Mutating a minibinder against a bacterial SCP2 domain-containing protein

Target sequence: MAKVQYCTPEWLEETARIYASRPEYKEKFKKLSAKVCYRVKAEPEWGIDEDIIFGTFIDQGELKKLAFFNEKDAQKESDYILAATPQEWKRILRKEGKFVGDFLLGKIKLELGSKVGVLGIAPHSGNIVDWLTQVDLQFPDEMSAEERAQYRQRLAAFRRQAGV

Starting binder sequence: SLEGVSEEELYERVKEKMEKYPDVDPDEYEAAMEKVVEELKAEGYDEDEILVVLFRQMGEDADDAPDYEEIFRRVRRRR

This is the structural model for those sequences.
Amino acid sequence: MAKVQYCTPEWLEETARIYASRPEYKEKFKKLSAKVCYRVKAEPEWGIDEDIIFGTFIDQGELKKLAFFNEKDAQKESDYILAATPQEWKRILRKEGKFVGDFLLGKIKLELGSKVGVLGIAPHSGNIVDWLTQVDLQFPDEMSAEERAQYRQRLAAFRRQAGV
Amino acid sequence: SLEGVSEEELYERVKEKMEKYPDVDPDEYEAAMEKVVEELKAEGYDEDEILVVLFRQMGEDADDAPDYEEIFRRVRRRR
């Protein structure tokens, strides 16, 4: 399977298709109802010149929304906004770090929502990571300099087109 | 000031507080936990330490549970 670049529309599109195609995700998340946005903080060395926000909105196992957000919409629509550097998110997505540990140590910052409320979403973090990484992800530090320059331009273009 | 309280002492204190809120519906359970956190803060316990212990109590069985003892030590050292 060809690799999919991190934080691209293709990642979210394929991830949504995978969710819809596999009934086990609806069962795995049947006790999860949360509108969660993830802020990927800008990291120019990785080709991410501005913060990227994407969200997973699940209601009792039903995937309601998997999309990129601008700041206004993320603040308006989500229950939680969790922020970290792309390096910290990569550690979690590669299963080299654990969401709960990084959250409690402050490597993941809660920008909207209650810290106690995170208890309700935290037990699902392993299954969320499993779902989001069913595609074979390529991260910016794994790209050649030419690939990363193209990646930077792709991010800028889609953000302009989508208003995110 | 409760600077010297052990993780296990705080764990038992959180457990005692939570036992006043047995098996309520999910909406009431989050509110109960928030109340417990505020009560313990008012008694002088550190919020970050309370949260580590609370997460341990609620998620100790999770497949991806972290090393809660290590996290508690690191949180305390950052105070």
């Amino acid at each position: 399977m060809a690799k999919v670049q991190y934080c691209t529309p293709e990642w979210l599109e394929e991830t949504a298709r995978i969710y819809a195609s596999r009934p086990e995700y609806k069962e795995k998340f049947k006790k999860l109802s949360a509108k969660v946005c993830y802020r990927v903080k800008a990291e120019p060395e990785w080709g991410i010149d501005e913060d990227i926000i994407f969200g997973t909105f699940i209601d009792q196992g039903e995937l309601k929304k998997l999309a990129f957000f601008n700041e206004k919409d993320a603040q308006k629509e989500s229950d939680y906004i969790l922020a970290a550097t792309p390096q910290e998110w990569k550690r979690i997505l590669r299963k080299e770090g654990k969401f709960v540990g990084d959250f409690l140590l402050g490597k993941i910052k809660l920008e909207l929502g209650s810290k106690v409320g995170v208890l309700g979403i935290a037990p699902h973090s392993g299954n969320i990571v499993d779902w989001l990484t069913q595609v074979d992800l390529q991260f910016p530090d794994e790209m050649s300099a030419e690939e990363r320059a193209q990646y930077r331009q792709r991010l800028a273009a889609f953000r302009r087109q989508a208003g995110v | 000031s409760l600077e010297g309280v052990s993780e296990e002492e705080l764990y038992e204190r959180v457990k005692e507080k939570m036992e006043k809120y047995p098996d309520v519906d999910p909406d009431e359970y989050e509110a109960a936990m928030e109340k417990v956190v505020e009560e313990l803060k008012a008694e002088g316990y550190d919020e970050d330490e309370i949260l580590v212990v609370l997460f341990r109590q609620m998620g100790e069985d999770a497949d991806d549970a972290p090393d809660y003892e290590e996290i508690f030590r690191r949180v305390r050292r950052r105070r």

All structures here are computer models, and the effects on binding are predicted from them rather than measured.

1. What happens when the binder takes E30→I + G59→M? The variant scores far below the starting design, which remains the reference for comparison. In that design, E30 on binder helix 2 hydrogen bonds to target S114, while the loop residue G59 has no lasting contact with the target. Isoleucine cannot form that side-chain bond, and methionine adds bulk where there was none. The variant cannot be placed reliably on the target, however, so no new contacts are available to explain the drop.

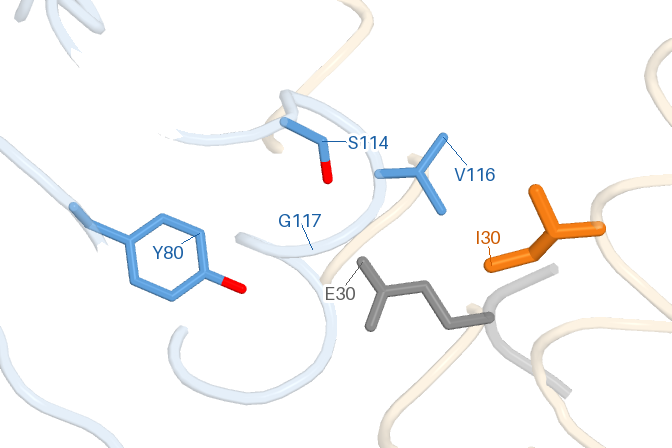
E30→I is overlaid on the reference pose near target Y80, S114, V116 and G117, with the old side chain gray, the new one orange and target residues blue. Throughout, dashed lines are the polar contacts of just the one model drawn; the text counts only contacts that most of the models share.

2. How does S6→T + Y68→F compare? It comes out about level in the prediction, and neither mutation is kept. Binder position 6 makes no consistent contact as serine or threonine. On helix 4, F68 rests against target V100 and L104 just as Y68 does, and binder F55 picks up V100. This suggests that the ring serves this nonpolar patch and that the tyrosine hydroxyl adds little.

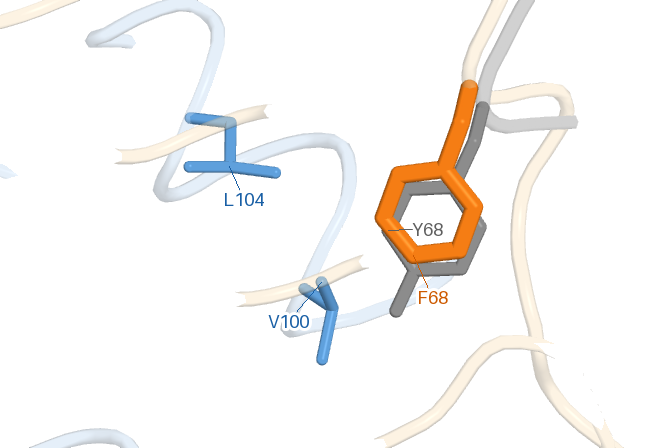
Y68→F is shown beside target V100 and L104.

3. What does E30→I + M33→G do? This pair scores above the starting design and becomes the reference. Binder position 30 trades its hydrogen bond to target S114 for packing against V116 and G117, a surface suited to a nonpolar side chain. M33 lay against target V116 and L119, whereas G33 only grazes V116, and binder L54 now reaches that valine. Removing the methionine may let neighboring side chains settle around V116, although neither mutation is tested alone.

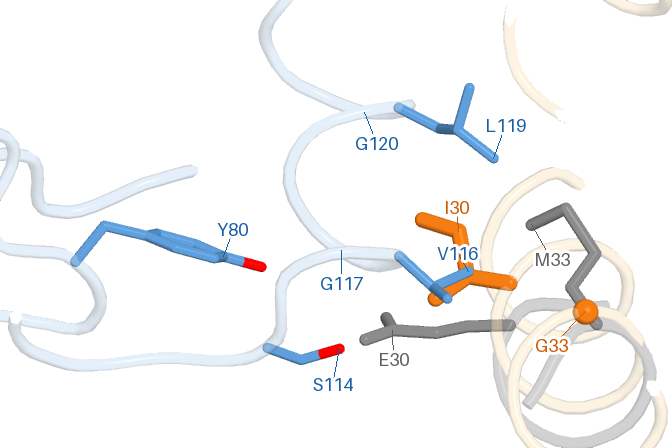
E30→I + M33→G is shown with target S114, V116, G117 and L119.

4. Where does E47→D + D48→E + D63→F + Y68→F land? Far behind in the prediction, so the reference stands. Before mutation, binder E47 and D48 brush target K115, D63 brushes K98, and Y68 sits on V100 and L104. No dependable arrangement emerges for the variant. Since Y68→F was tolerated earlier, suspicion falls on reshaping or removing the acidic groups near the target lysines, but the cause is not isolated.

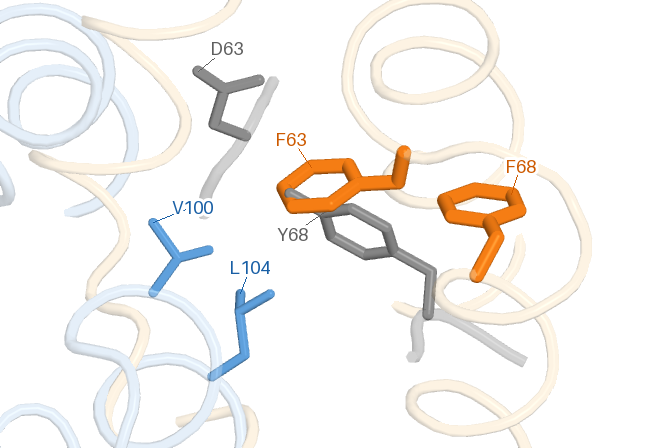
Y68→F and D63→F are overlaid on the reference pose, with target V100 and L104.

5. What comes of E34→I + L51→V? The variant scores far below the reference and is dropped. Binder I34 still contacts target V116 but lacks the hydrogen bond from E34 to target S114, and the shorter V51 stays against target K115. Nearby, binder I30 moves from target V116 and G117 to G120, and binder L54 leaves V116. Binder V37 gains V116 and D48 forms a salt bridge with K115, evidently without making up the difference. The E34 bond may help hold helix 2 in register, though shortening L51 could also contribute.

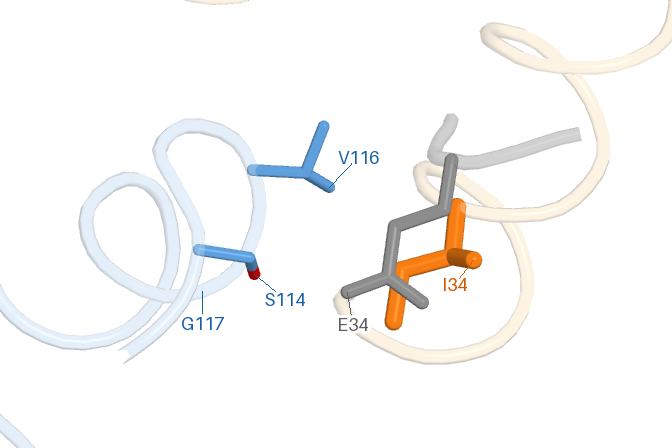
E34→I is shown next to target S114, V116 and G117.

6. How does the binder fare with I71→T + V75→F on helix 4? It comes out far behind in the prediction, leaving the reference in place. Binder I71 spans target L104 and L105, while the smaller, more polar threonine reaches only L105. F75 packs against L105, where valine merely skimmed both leucines, and target V100 loses binder Y68 while gaining F55. A plausible reading is that extra bulk at 75 cannot replace nonpolar coverage at 71.

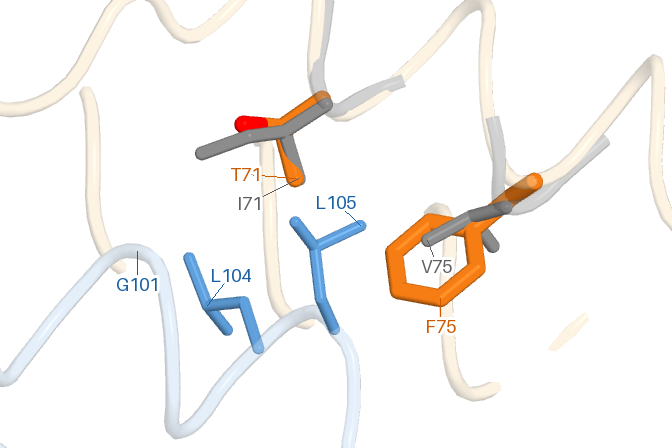
I71→T + V75→F is shown with target G101, L104 and L105.

7. What about V52→M + I71→V? The pair scores below the reference and is not carried forward. Binder position 52 still meets target L104, and position 71 still meets L104 and L105. Binder F55 even adds target V100 and A122, and D64 gains a hydrogen bond to the backbone of target G126. Both mutations preserve nonpolar character while altering shape, and the contacts do not explain the decline.

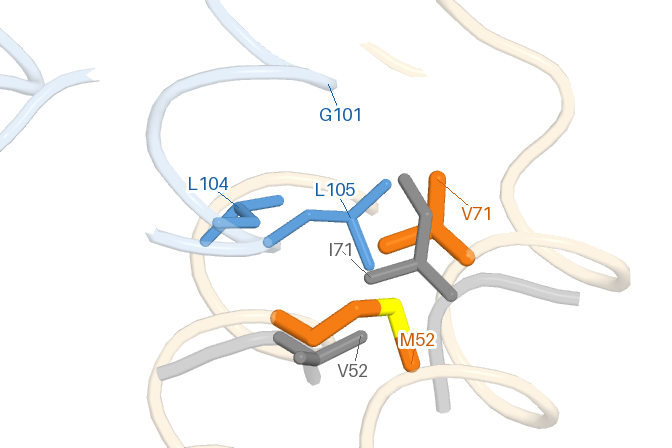
V52→M + I71→V is shown near target G101, L104 and L105.

8. What follows from P66→Y + R74→D? This variant falls behind in the prediction and is set aside. Binder P66 fits against target V100 and G101, whereas tyrosine lies against K98 and V100. Binder A65 loses its backbone hydrogen bond to K98, and Y68 loses V100, so the rigid proline may help shape this loop. R74→D removes a positive charge near target K107 but gives up most of the contact with target L105. Any relief from repulsion seems too small to cover the losses.

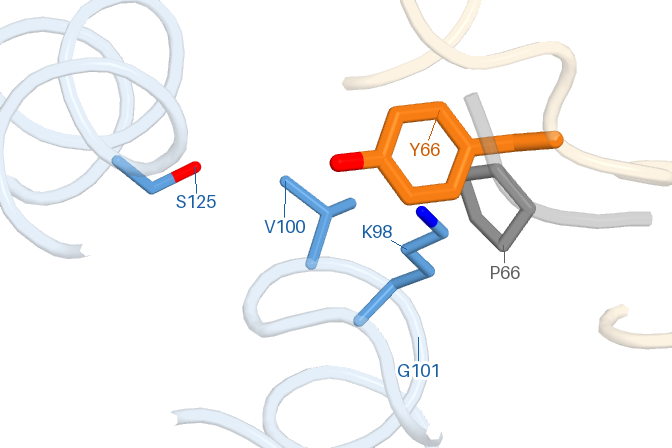
P66→Y is shown among target K98, V100, G101 and S125.

9. How does E34→L + D48→S + F55→M + I71→T turn out? It scores far below the reference, which is retained. The mutations remove the binder group that bonds to target S114, an acid near K115, and an isoleucine covering L104 and L105. They also replace the ring of F55, which sits among target F103, L104, V118 and L119. The modelled complex is too uncertain to show new contacts, and the loss cannot be assigned to any one mutation.

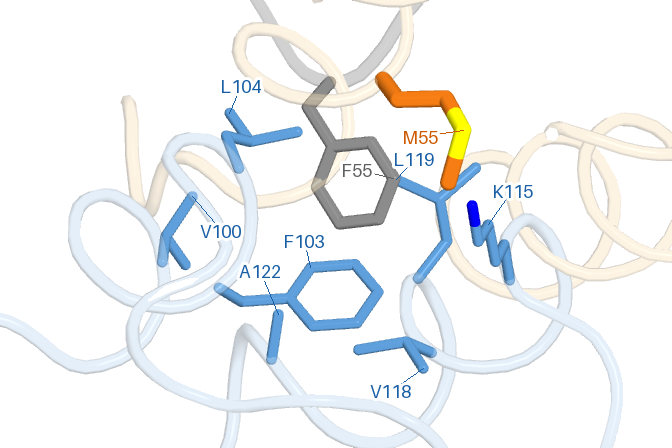
F55→M is overlaid on the reference pose among target F103, L104, V118 and L119.

10. What is the effect of M58→A + G59→M? The variant comes out ahead in the prediction and takes over as the reference. At the end of binder helix 3, A58 keeps the contact with target L119. M59 reaches from the adjoining loop to target V100, L119, A122 and P123, a nonpolar surface that glycine left unused, which probably explains the gain. I30 and M59 scored poorly together in the first variant, where M33 and M58 were still present. Trimming one or both of those methionines may provide the room they need.

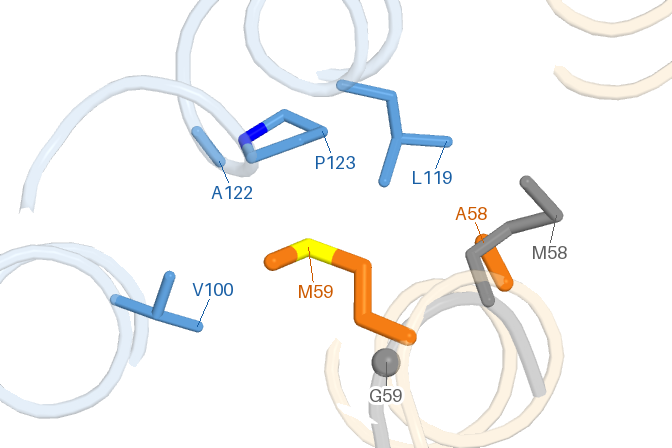
M58→A + G59→M is shown with target V100, L119, A122 and P123.

11. Where does Y68→F + I71→V stand? It scores about the same as the reference and is not adopted. In the current reference, binder Y68 contacts target L104 and I71 contacts L105. F68 adds V100 and V71 adds L104, and binder F55 and D64 also gain contacts. Meanwhile, binder V52, L54 and A58 lose target L104, V116 and L119, respectively, so the changes may cancel. The tolerance of V71 here hints that V52→M was the costlier mutation in variant 7, although the background differs.

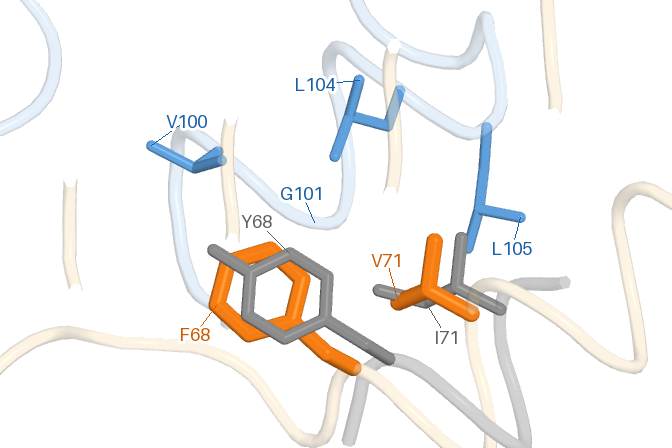
Y68→F + I71→V is shown beside target V100, G101, L104 and L105.

12. What does I71→R + V75→I bring? The prediction puts it far behind, and the reference is unchanged. Binder R71 still lies against target L105, but I75 loses the light contact that valine had with L104 and L105. Farther away, binder A58 and M59 both leave target L119, although F55 gains V100 and A122. A long, charged side chain beside the target leucines may disturb how the binder sits, but its effect cannot be separated from that of V75→I.

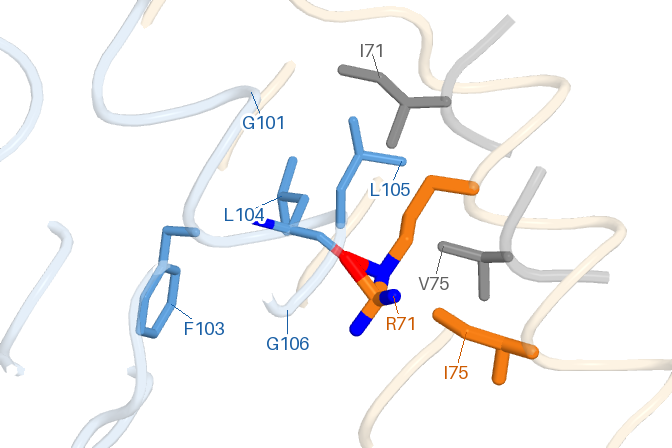
I71→R + V75→I is shown with target G101, F103, L104 and L105.

13. How does the binder respond to F55→H + D64→E + Y68→V + I71→E? It scores far below the reference, and all four mutations are discarded. The binder shifts on the target. H55 leaves target F103, L104 and V118 for V100, A122 and P123, staying on L119 and hydrogen bonding to its backbone. Binder V68 loses target L104, E71 makes only glancing contacts, and E64 gives up a backbone hydrogen bond to target K98. Binder I30 and L54 also leave target V116. Smaller or more polar side chains appear poorly matched to this hydrophobic surface.

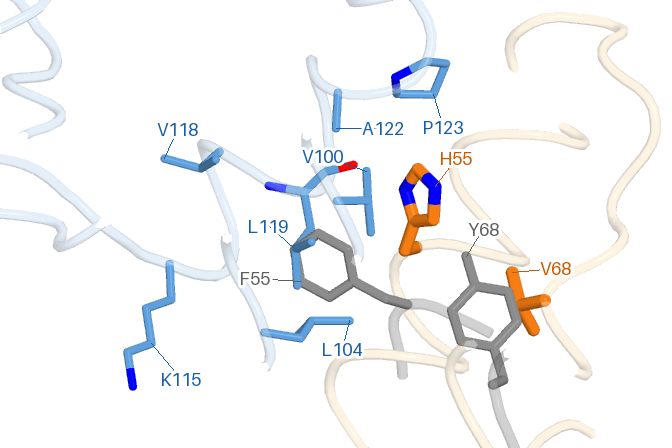
F55→H and Y68→V are shown with target V100, L104, V118, L119, A122 and P123.

14. What results from Y29→A + P66→E + Y68→F + V75→G? This combination comes out far behind in the prediction and is not kept. In the reference, binder Y29 leans on target L119, P66 on V100 and G101, and Y68 on L104, while V75 skims L104 and L105. The variant has no trustworthy placement to compare with these. Y68→F has appeared in level variants, so the lost ring at 29, the lost proline or a helix-weakening glycine at 75 are likelier causes.

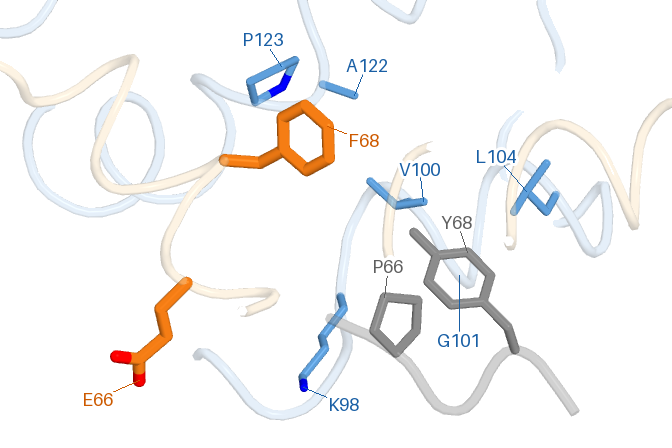
Y68→F and P66→E are overlaid on the reference pose near target K98, V100, G101 and L104.

15. How does L2→A + R13→K + P22→E + D64→L compare? It scores above the reference and replaces it, with all four mutations carried forward. Binder positions 2, 13 and 22 have no persistent target contact before or after. L64 packs against the nonpolar ring of target P123, and the backbone hydrogen bond to target K98 passes from binder position 64 to D63. Binder I71 gains target G101, while M59 loses V100. The leucine offers the most direct explanation, but the other mutations could act through the binder's fold.

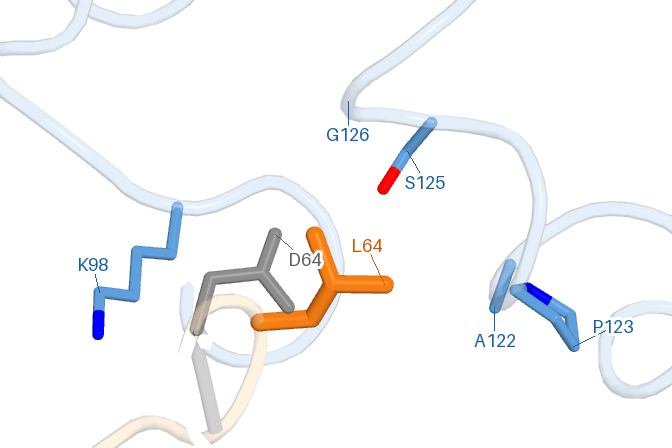
D64→L is shown near target K98, A122, P123, S125 and G126.

16. What happens with E34→K + Y68→I? The variant lands far behind in the prediction, so the reference holds. Binder K34 stays against target V116 but makes no hydrogen bond to S114, and I68 loses the contact that tyrosine had with target L104. Binder A58 and M59 also leave target L119 and L64 leaves P123, though F55 gains A122. The result fits a preference for glutamate at 34 and an aromatic ring at 68, without separating the two.

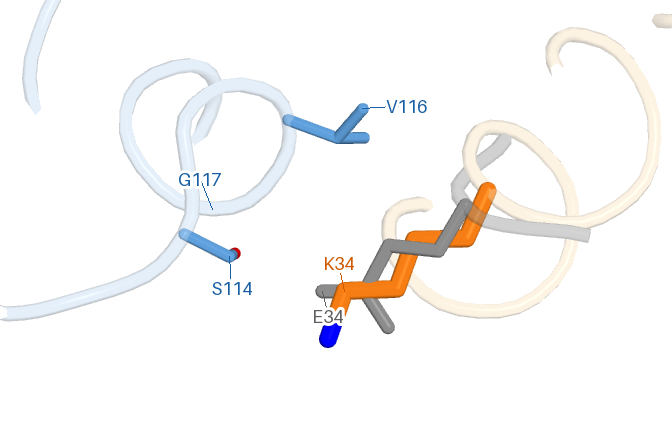
E34→K is shown beside target S114, V116 and G117.

The best design overall is variant 15, which comes out far ahead of the start in the prediction and has a confidently modelled interface. It carries L2→A + R13→K + P22→E + E30→I + M33→G + M58→A + G59→M + D64→L.

Final binder sequence: SAEGVSEEELYEKVKEKMEKYEDVDPDEYIAAGEKVVEELKAEGYDEDEILVVLFRQAMEDADLAPDYEEIFRRVRRRR

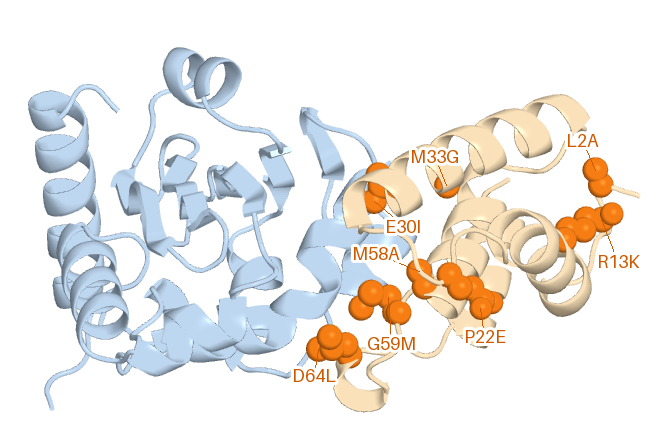
The final complex is shown with the target pale blue, the binder pale orange and the side chains that differ from the start as orange spheres.

The predictions favor a binder that covers the target's nonpolar helical surfaces with well-fitted hydrophobic side chains. At the center, binder F55 bridges target F103, L104, V118 and L119, flanked by binder L51, V52 and L54. On helix 4, an aromatic ring at 68 and isoleucine or valine at 71 suit target L104 and L105. The favored additions are I30 against target V116 and G117, M59 against L119, A122 and P123, and L64 against P123. The first two are favored alongside small residues at binder positions 33 and 58, so added bulk seems to need room.

The best-scoring designs also retain binder E34 for its hydrogen bond to target S114, P66 in the loop whose backbone bonds to target K98, and R74 and R78 beside target L105. The predictions disfavor variants that replace E34, F55 or P66, remove the ring at 68, or put a polar or charged side chain at 71, though each of these changes was seen only in combination with others.